Designing a minibinder for an Arf-GAP domain-containing protein

The target is an Arf-GAP domain-containing protein from Sporadotrichida.

Target sequence: MTQLLKDLLADPFNTYCVDCTKNISSHANISHGTFICLDCANVHRIELGMDKTYIKPIFEDLWDTYQLQVITFTGGNKQFWDFMKDYKTEQKPISIKYNTSEALYYKRRLAALVQDKSFEEKAPARNIDELMDKGLETGKKAVQKGEVLINQMGKAIDTKLQQWFK

Starting binder: NKEADKRRRELEKMFAKRADEFMKKHNFSKKQKKEAFNLYDKLVYELVGKPKPEEITEEDFEKAVKKLEEKFEKVRKR

Nothing here was measured: all structures and effects on binding are a model's predictions.

1. What happens with glutamate in place of Asp5, in the binder's first helix, and valine in place of Tyr45, in its second? Asp5 lies against the target's similarly charged Asp64, and Tyr45 against its Asp61. The modelled interface improves, and this variant becomes the current lead. Val45 still touches Asp61, while Glu5 stays beside Asp64 and adds hydrogen bonds to the target's Thr65, backbone included. Glutamate's extra reach may be the reason, but either substitution could contribute.

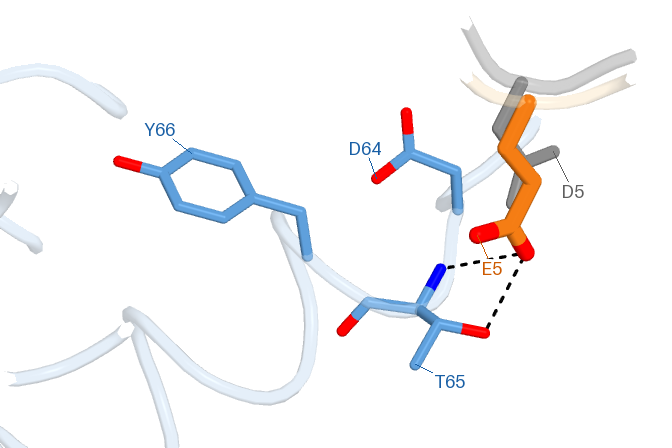
Glutamate in place of Asp5 near Asp64, Thr65 and Tyr66, with the old side chain gray, the new one orange and target residues blue. These views use one predicted model apiece and draw its polar contacts as dashes; a bond that most other predictions lack is treated as absent in the text.

2. What about asparagine in place of Glu5, which bonds to the target's Thr65 but sits near the negative Asp64? This is predicted to impair binding. Asn5 touches Asp64 without the charge conflict, but loses Thr65. It is probably too short, suggesting that reach matters more here than avoiding repulsion.

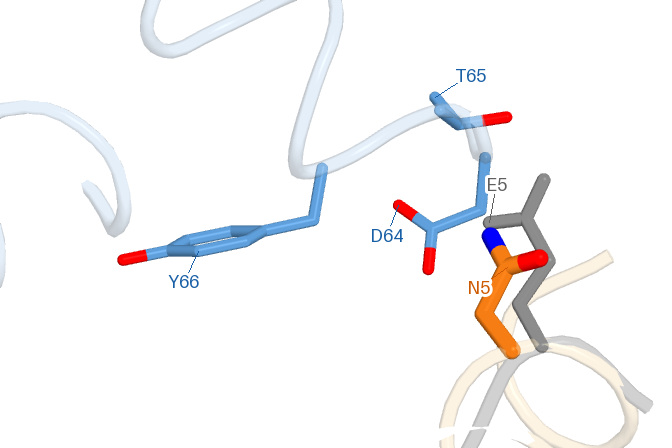
Asparagine in place of Glu5, near the target's Asp64, Thr65 and Tyr66.

3. Ala16, in the binder's first helix, just grazes the target's Met50, so what does lysine in its place do? The variant is a far better predicted binder and becomes the current lead. Lys16 rests against Met50, hydrogen-bonds to its backbone and forms a salt bridge with the target's Asp51. A long hydrocarbon stem with a positive tip seems well suited to a loop where a greasy residue adjoins an acidic one.

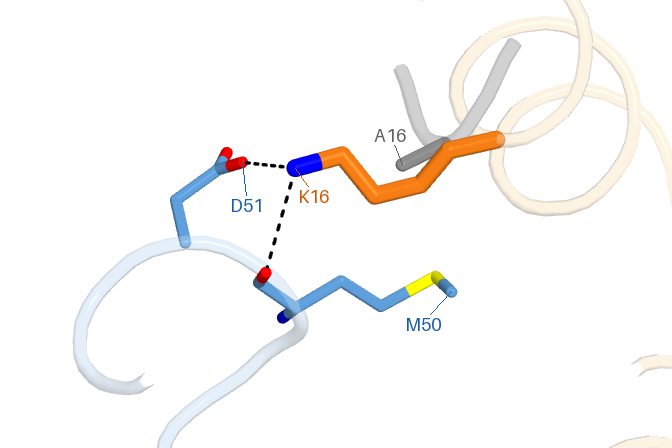
Lysine in place of Ala16, near the target's Met50 and Asp51.

4. How does the second helix respond to glutamate in place of Lys34 and tyrosine in place of Val45? Lys34 touches the target's Asn42 and Ile46, and Val45 its Glu60 and Asp61. The pair underperforms in silico. Both new residues keep those partners, but the binder's Phe37 loses the target's Ile46, and its Asp41 loses a hydrogen bond to the target's His27. The helix may sit less snugly, through either substitution.

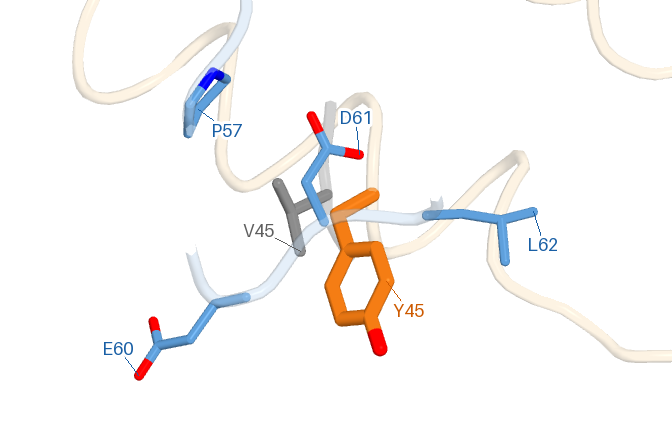
Tyrosine in place of Val45, near the target's Pro57, Glu60, Asp61 and Leu62.

5. Does it matter if the binder has isoleucine in place of Leu39, in the second helix, and glutamine in place of Arg78, at its tail? Neither original has a lasting contact with the target. Predicted binding is essentially unchanged, and neither is kept. The replacements also stay clear of the target, which likely explains the indifference.

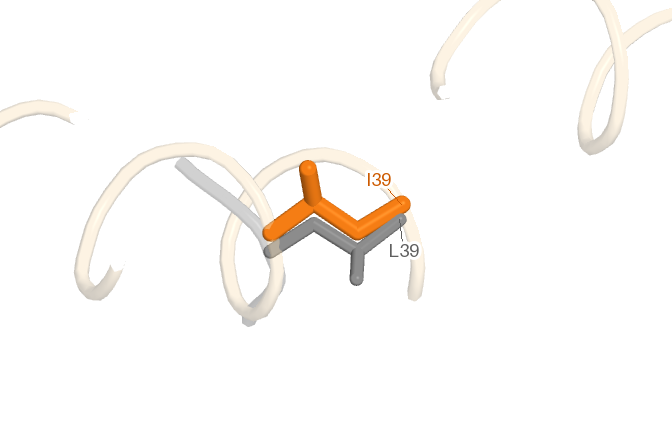
Isoleucine in place of Leu39, with no target residue near enough to draw.

6. What follows from methionine in place of Tyr40, a second-helix residue that leans on the target's Met50? The variant performs about as well in silico, and the current lead stays. Met40 also meets Met50, while nearby contacts shuffle, with the binder's Lys16 losing its backbone hydrogen bond. Nonpolar contact seems to suffice here, without a ring.

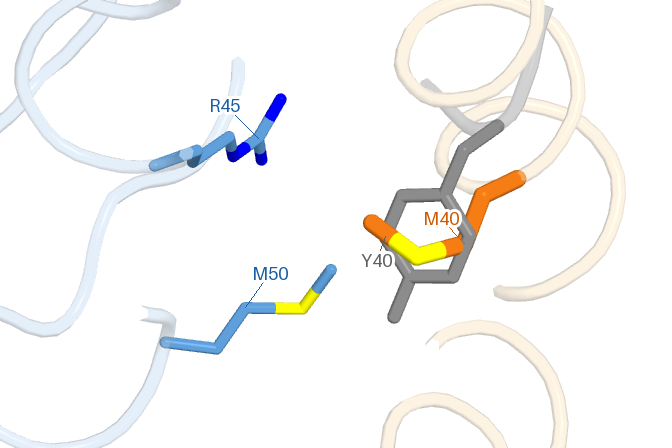
Methionine in place of Tyr40, near the target's Arg45 and Met50.

7. And threonine in place of Ser29, in a binder loop, with methionine in place of Leu68, in the third helix? Neither original engages the target steadily. The modelled interface holds level, and the pair is not retained. Both replacements are conservative and remain off the interface, presumably leaving little to affect.

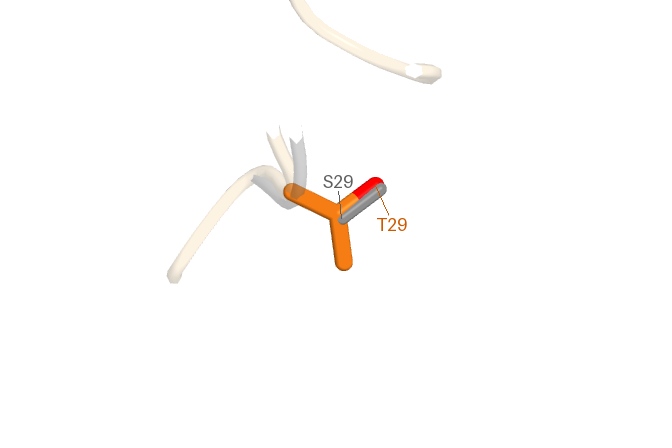
Threonine in place of Ser29, with no target residue in range.

8. What does threonine in place of Ser29 do alone, at this loop position without a steady target partner? It is expected neither to help nor to hurt, so serine stays. Thr29 finds no partner either, and its extra methyl group appears irrelevant.

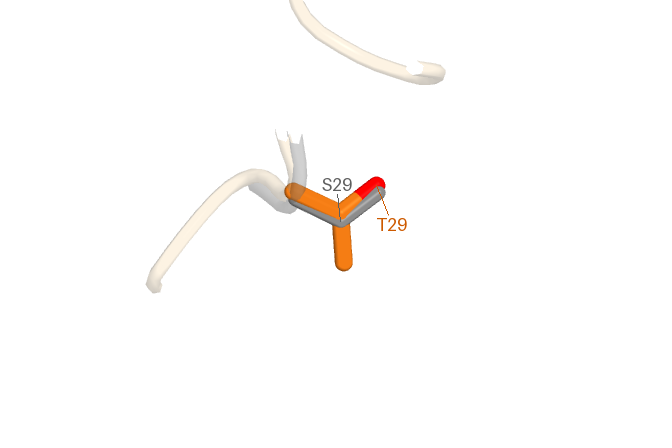
Threonine in place of Ser29, with no target residue close by.

9. Is the answer different for isoleucine alone in place of Leu39, which also lacks a regular target contact? Predicted binding hardly moves, and leucine stays. Ile39 remains off the interface. Elsewhere, the binder's Arg8 and Asp20 lose the target's Leu62 and Met50, respectively, and its Phe37 gains the target's Asn42, so these contacts can apparently vary at little net cost.

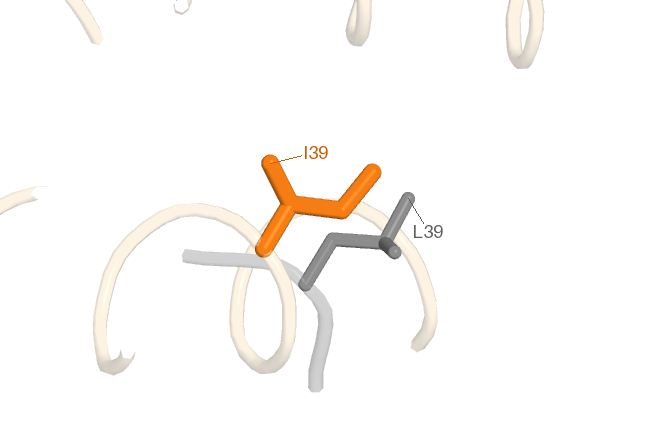
Isoleucine in place of Leu39, with no target residue near enough to show.

10. What comes of leucine in place of Phe37 together with glutamate in place of Asp41, both in the second helix? Phe37 lies across the target's Arg45, Ile46 and Met50. Asp41 hydrogen-bonds to the target's His27, forms a salt bridge with Arg45 and touches Pro57. This is a far poorer predicted binder. The model cannot place it with any certainty, so its contacts are unknown. Losing the ring or lengthening the acid could each spoil a close fit.

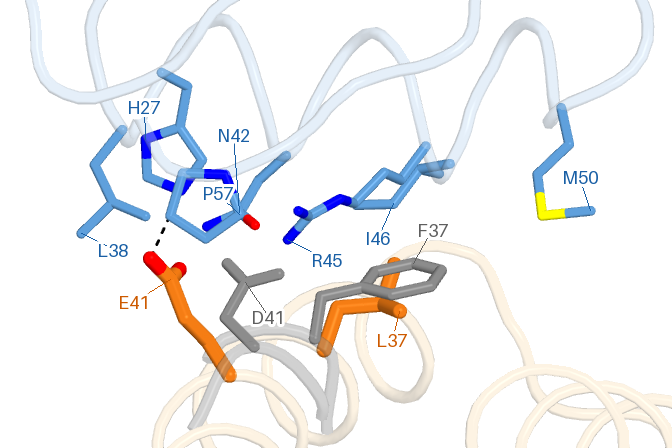
Leucine in place of Phe37 and glutamate in place of Asp41, near target residues including His27, Arg45, Ile46 and Met50.

11. How about glutamine in place of Glu12 and alanine in place of Lys33? Glu12, in the first helix, touches and hydrogen-bonds to the target's Tyr54, near the negative Asp61, while Lys33, in the second, rests on its Ile46. The modelled interface deteriorates sharply, and no reliable binding position emerges. A weaker bond to Tyr54 or lost cover over Ile46 might be responsible, but the two cannot be separated.

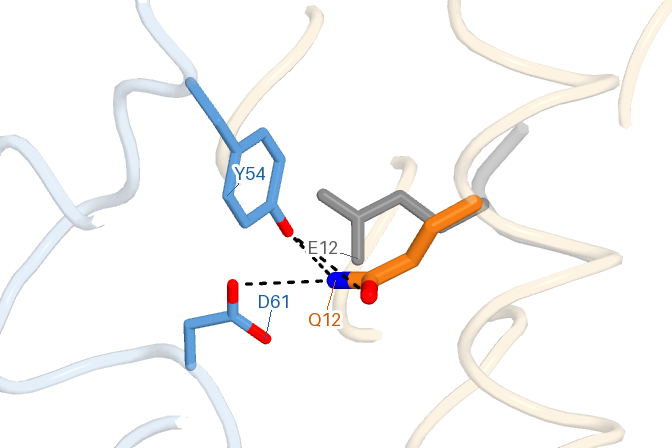
Glutamine in place of Glu12, near the target's Tyr54 and Asp61.

12. What does an added hydroxyl do, with tyrosine in place of Phe37 against the target's Arg45, Ile46 and Met50? It is expected to hurt greatly. Tyr37 keeps the same partners, and although the binder's Asp20 leaves Met50, that also happens harmlessly in variant 9. The contacts do not explain the drop; perhaps the hydroxyl is costly to bury in this largely nonpolar patch.

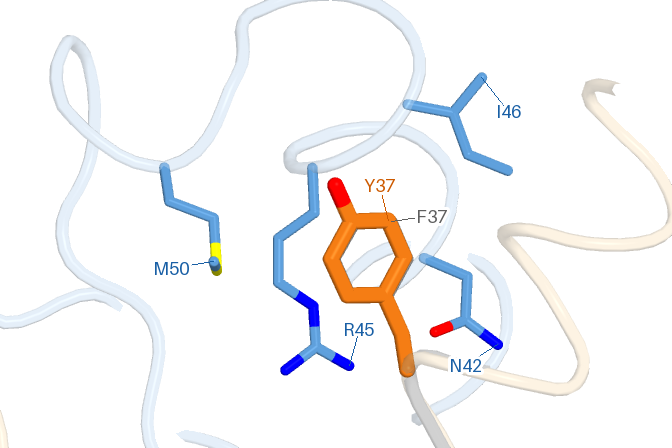
Tyrosine in place of Phe37, near the target's Asn42, Arg45, Ile46 and Met50.

13. What is the effect of threonine in place of Lys33, the binder residue resting on the target's Ile46? The variant underperforms badly in silico. Thr33 still touches Ile46, so contacts alone say little. Lysine's length or charge may matter, as may threonine's poorer fit in a helix, and the first two would also fit the alanine in variant 11.

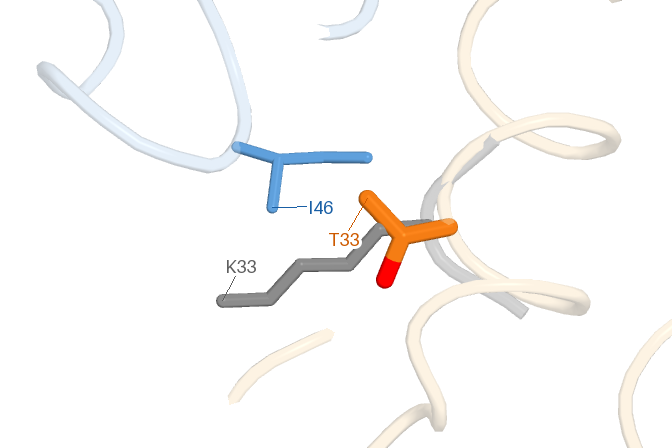
Threonine in place of Lys33, near the target's Ile46.

14. What if the binder carries glutamine in place of Lys16 and phenylalanine in place of Val45? Lys16 engages the target's Met50 and Asp51, and Val45 its Glu60 and Asp61. Together they are predicted to impair binding. Gln16 keeps Met50 but loses the backbone bond and trades the Asp51 salt bridge for a hydrogen bond. Phe45 keeps valine's partners. The lost charge could be costly, as could a bulky ring beside the acidic loop.

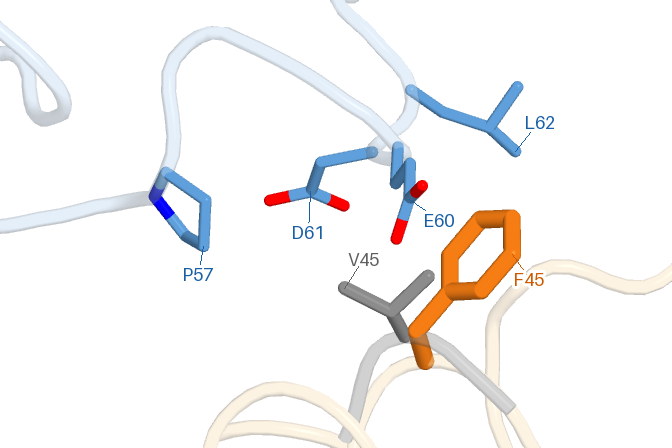
Phenylalanine in place of Val45, near the target's Pro57, Glu60, Asp61 and Leu62.

15. How does the binder fare with isoleucine in place of Phe37, whose ring spans the target's Arg45, Ile46 and Met50? The modelled interface deteriorates severely. Ile37 reaches only Arg45, and the binder's Lys34 loses the target's Asn42. Given the leucine and tyrosine variants too, this site seems to need a broad, flat and wholly nonpolar side chain.

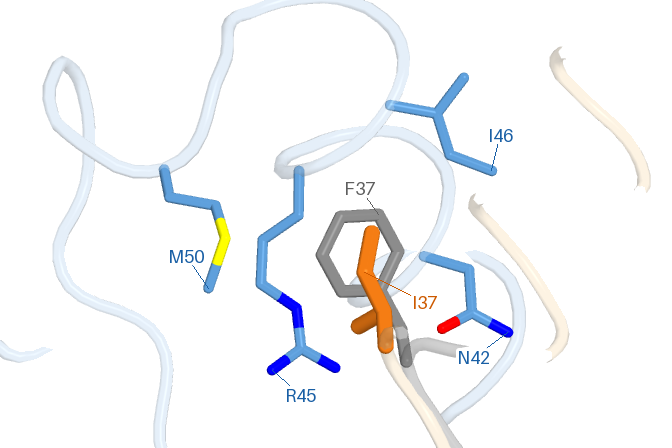
Isoleucine in place of Phe37, near the target's Asn42, Arg45, Ile46 and Met50.

16. And what of isoleucine in place of Tyr40, which lies against the target's Met50? Predicted binding stays about the same, and tyrosine is retained. Ile40 keeps that contact, as methionine does, suggesting tolerance of varied hydrophobic shapes. The binder's Lys16 loses both its salt bridge and its backbone bond, so those bonds may not be the whole source of lysine's benefit.

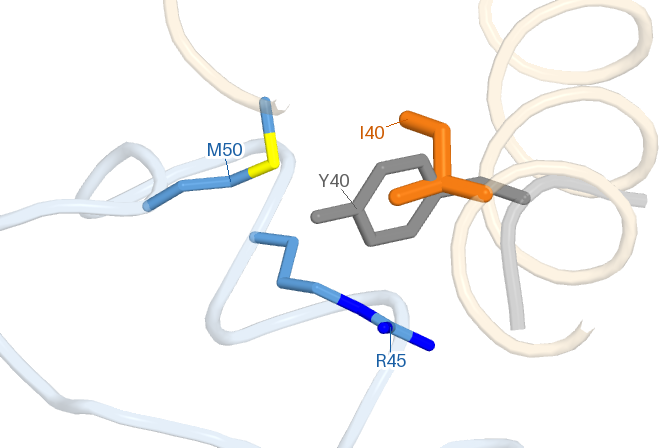
Isoleucine in place of Tyr40, near the target's Arg45 and Met50.

The best design overall is variant 3, carrying Glu5, Lys16 and Val45. It is a far better predicted binder than the starting design, with a confidently modelled interface.

Final binder: NKEAEKRRRELEKMFKKRADEFMKKHNFSKKQKKEAFNLYDKLVVELVGKPKPEEITEEDFEKAVKKLEEKFEKVRKR

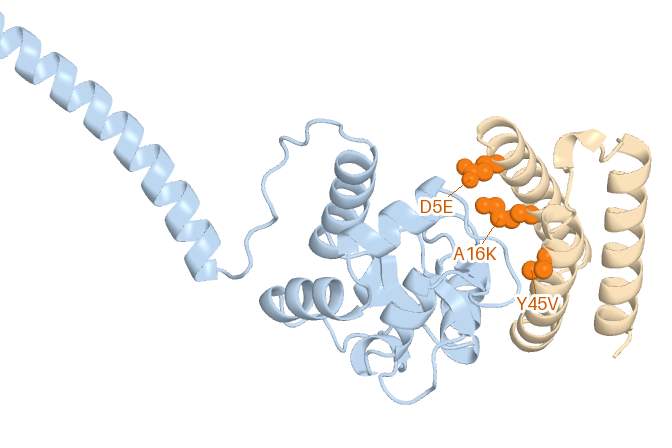
The whole final complex, with the target pale blue, the binder pale orange and side chains that differ from the start as orange spheres.

What does this target want from a binder? The predictions favor phenylalanine at binder position 37, across the target's Arg45, Ile46 and Met50, and lysine at 33, over Ile46. They favor lysine at 16 for the target's Met50 and Asp51, and glutamate at 5 to reach its Thr65. Binder position 40 accepts several hydrophobic side chains, while 29, 39, 68 and 78 are indifferent to the substitutions tried.

Less certainly, since they change only in pairs, the predictions favor keeping the binder's Glu12 for the target's Tyr54, Asp41 for His27 and Arg45, Lys34 for Asn42 and Ile46, and Val45 beside Glu60 and Asp61. They argue against a hydroxylated ring or branched aliphatic side chain at 37, short residues at 5, 16 and 33, and possibly aromatic bulk at 45.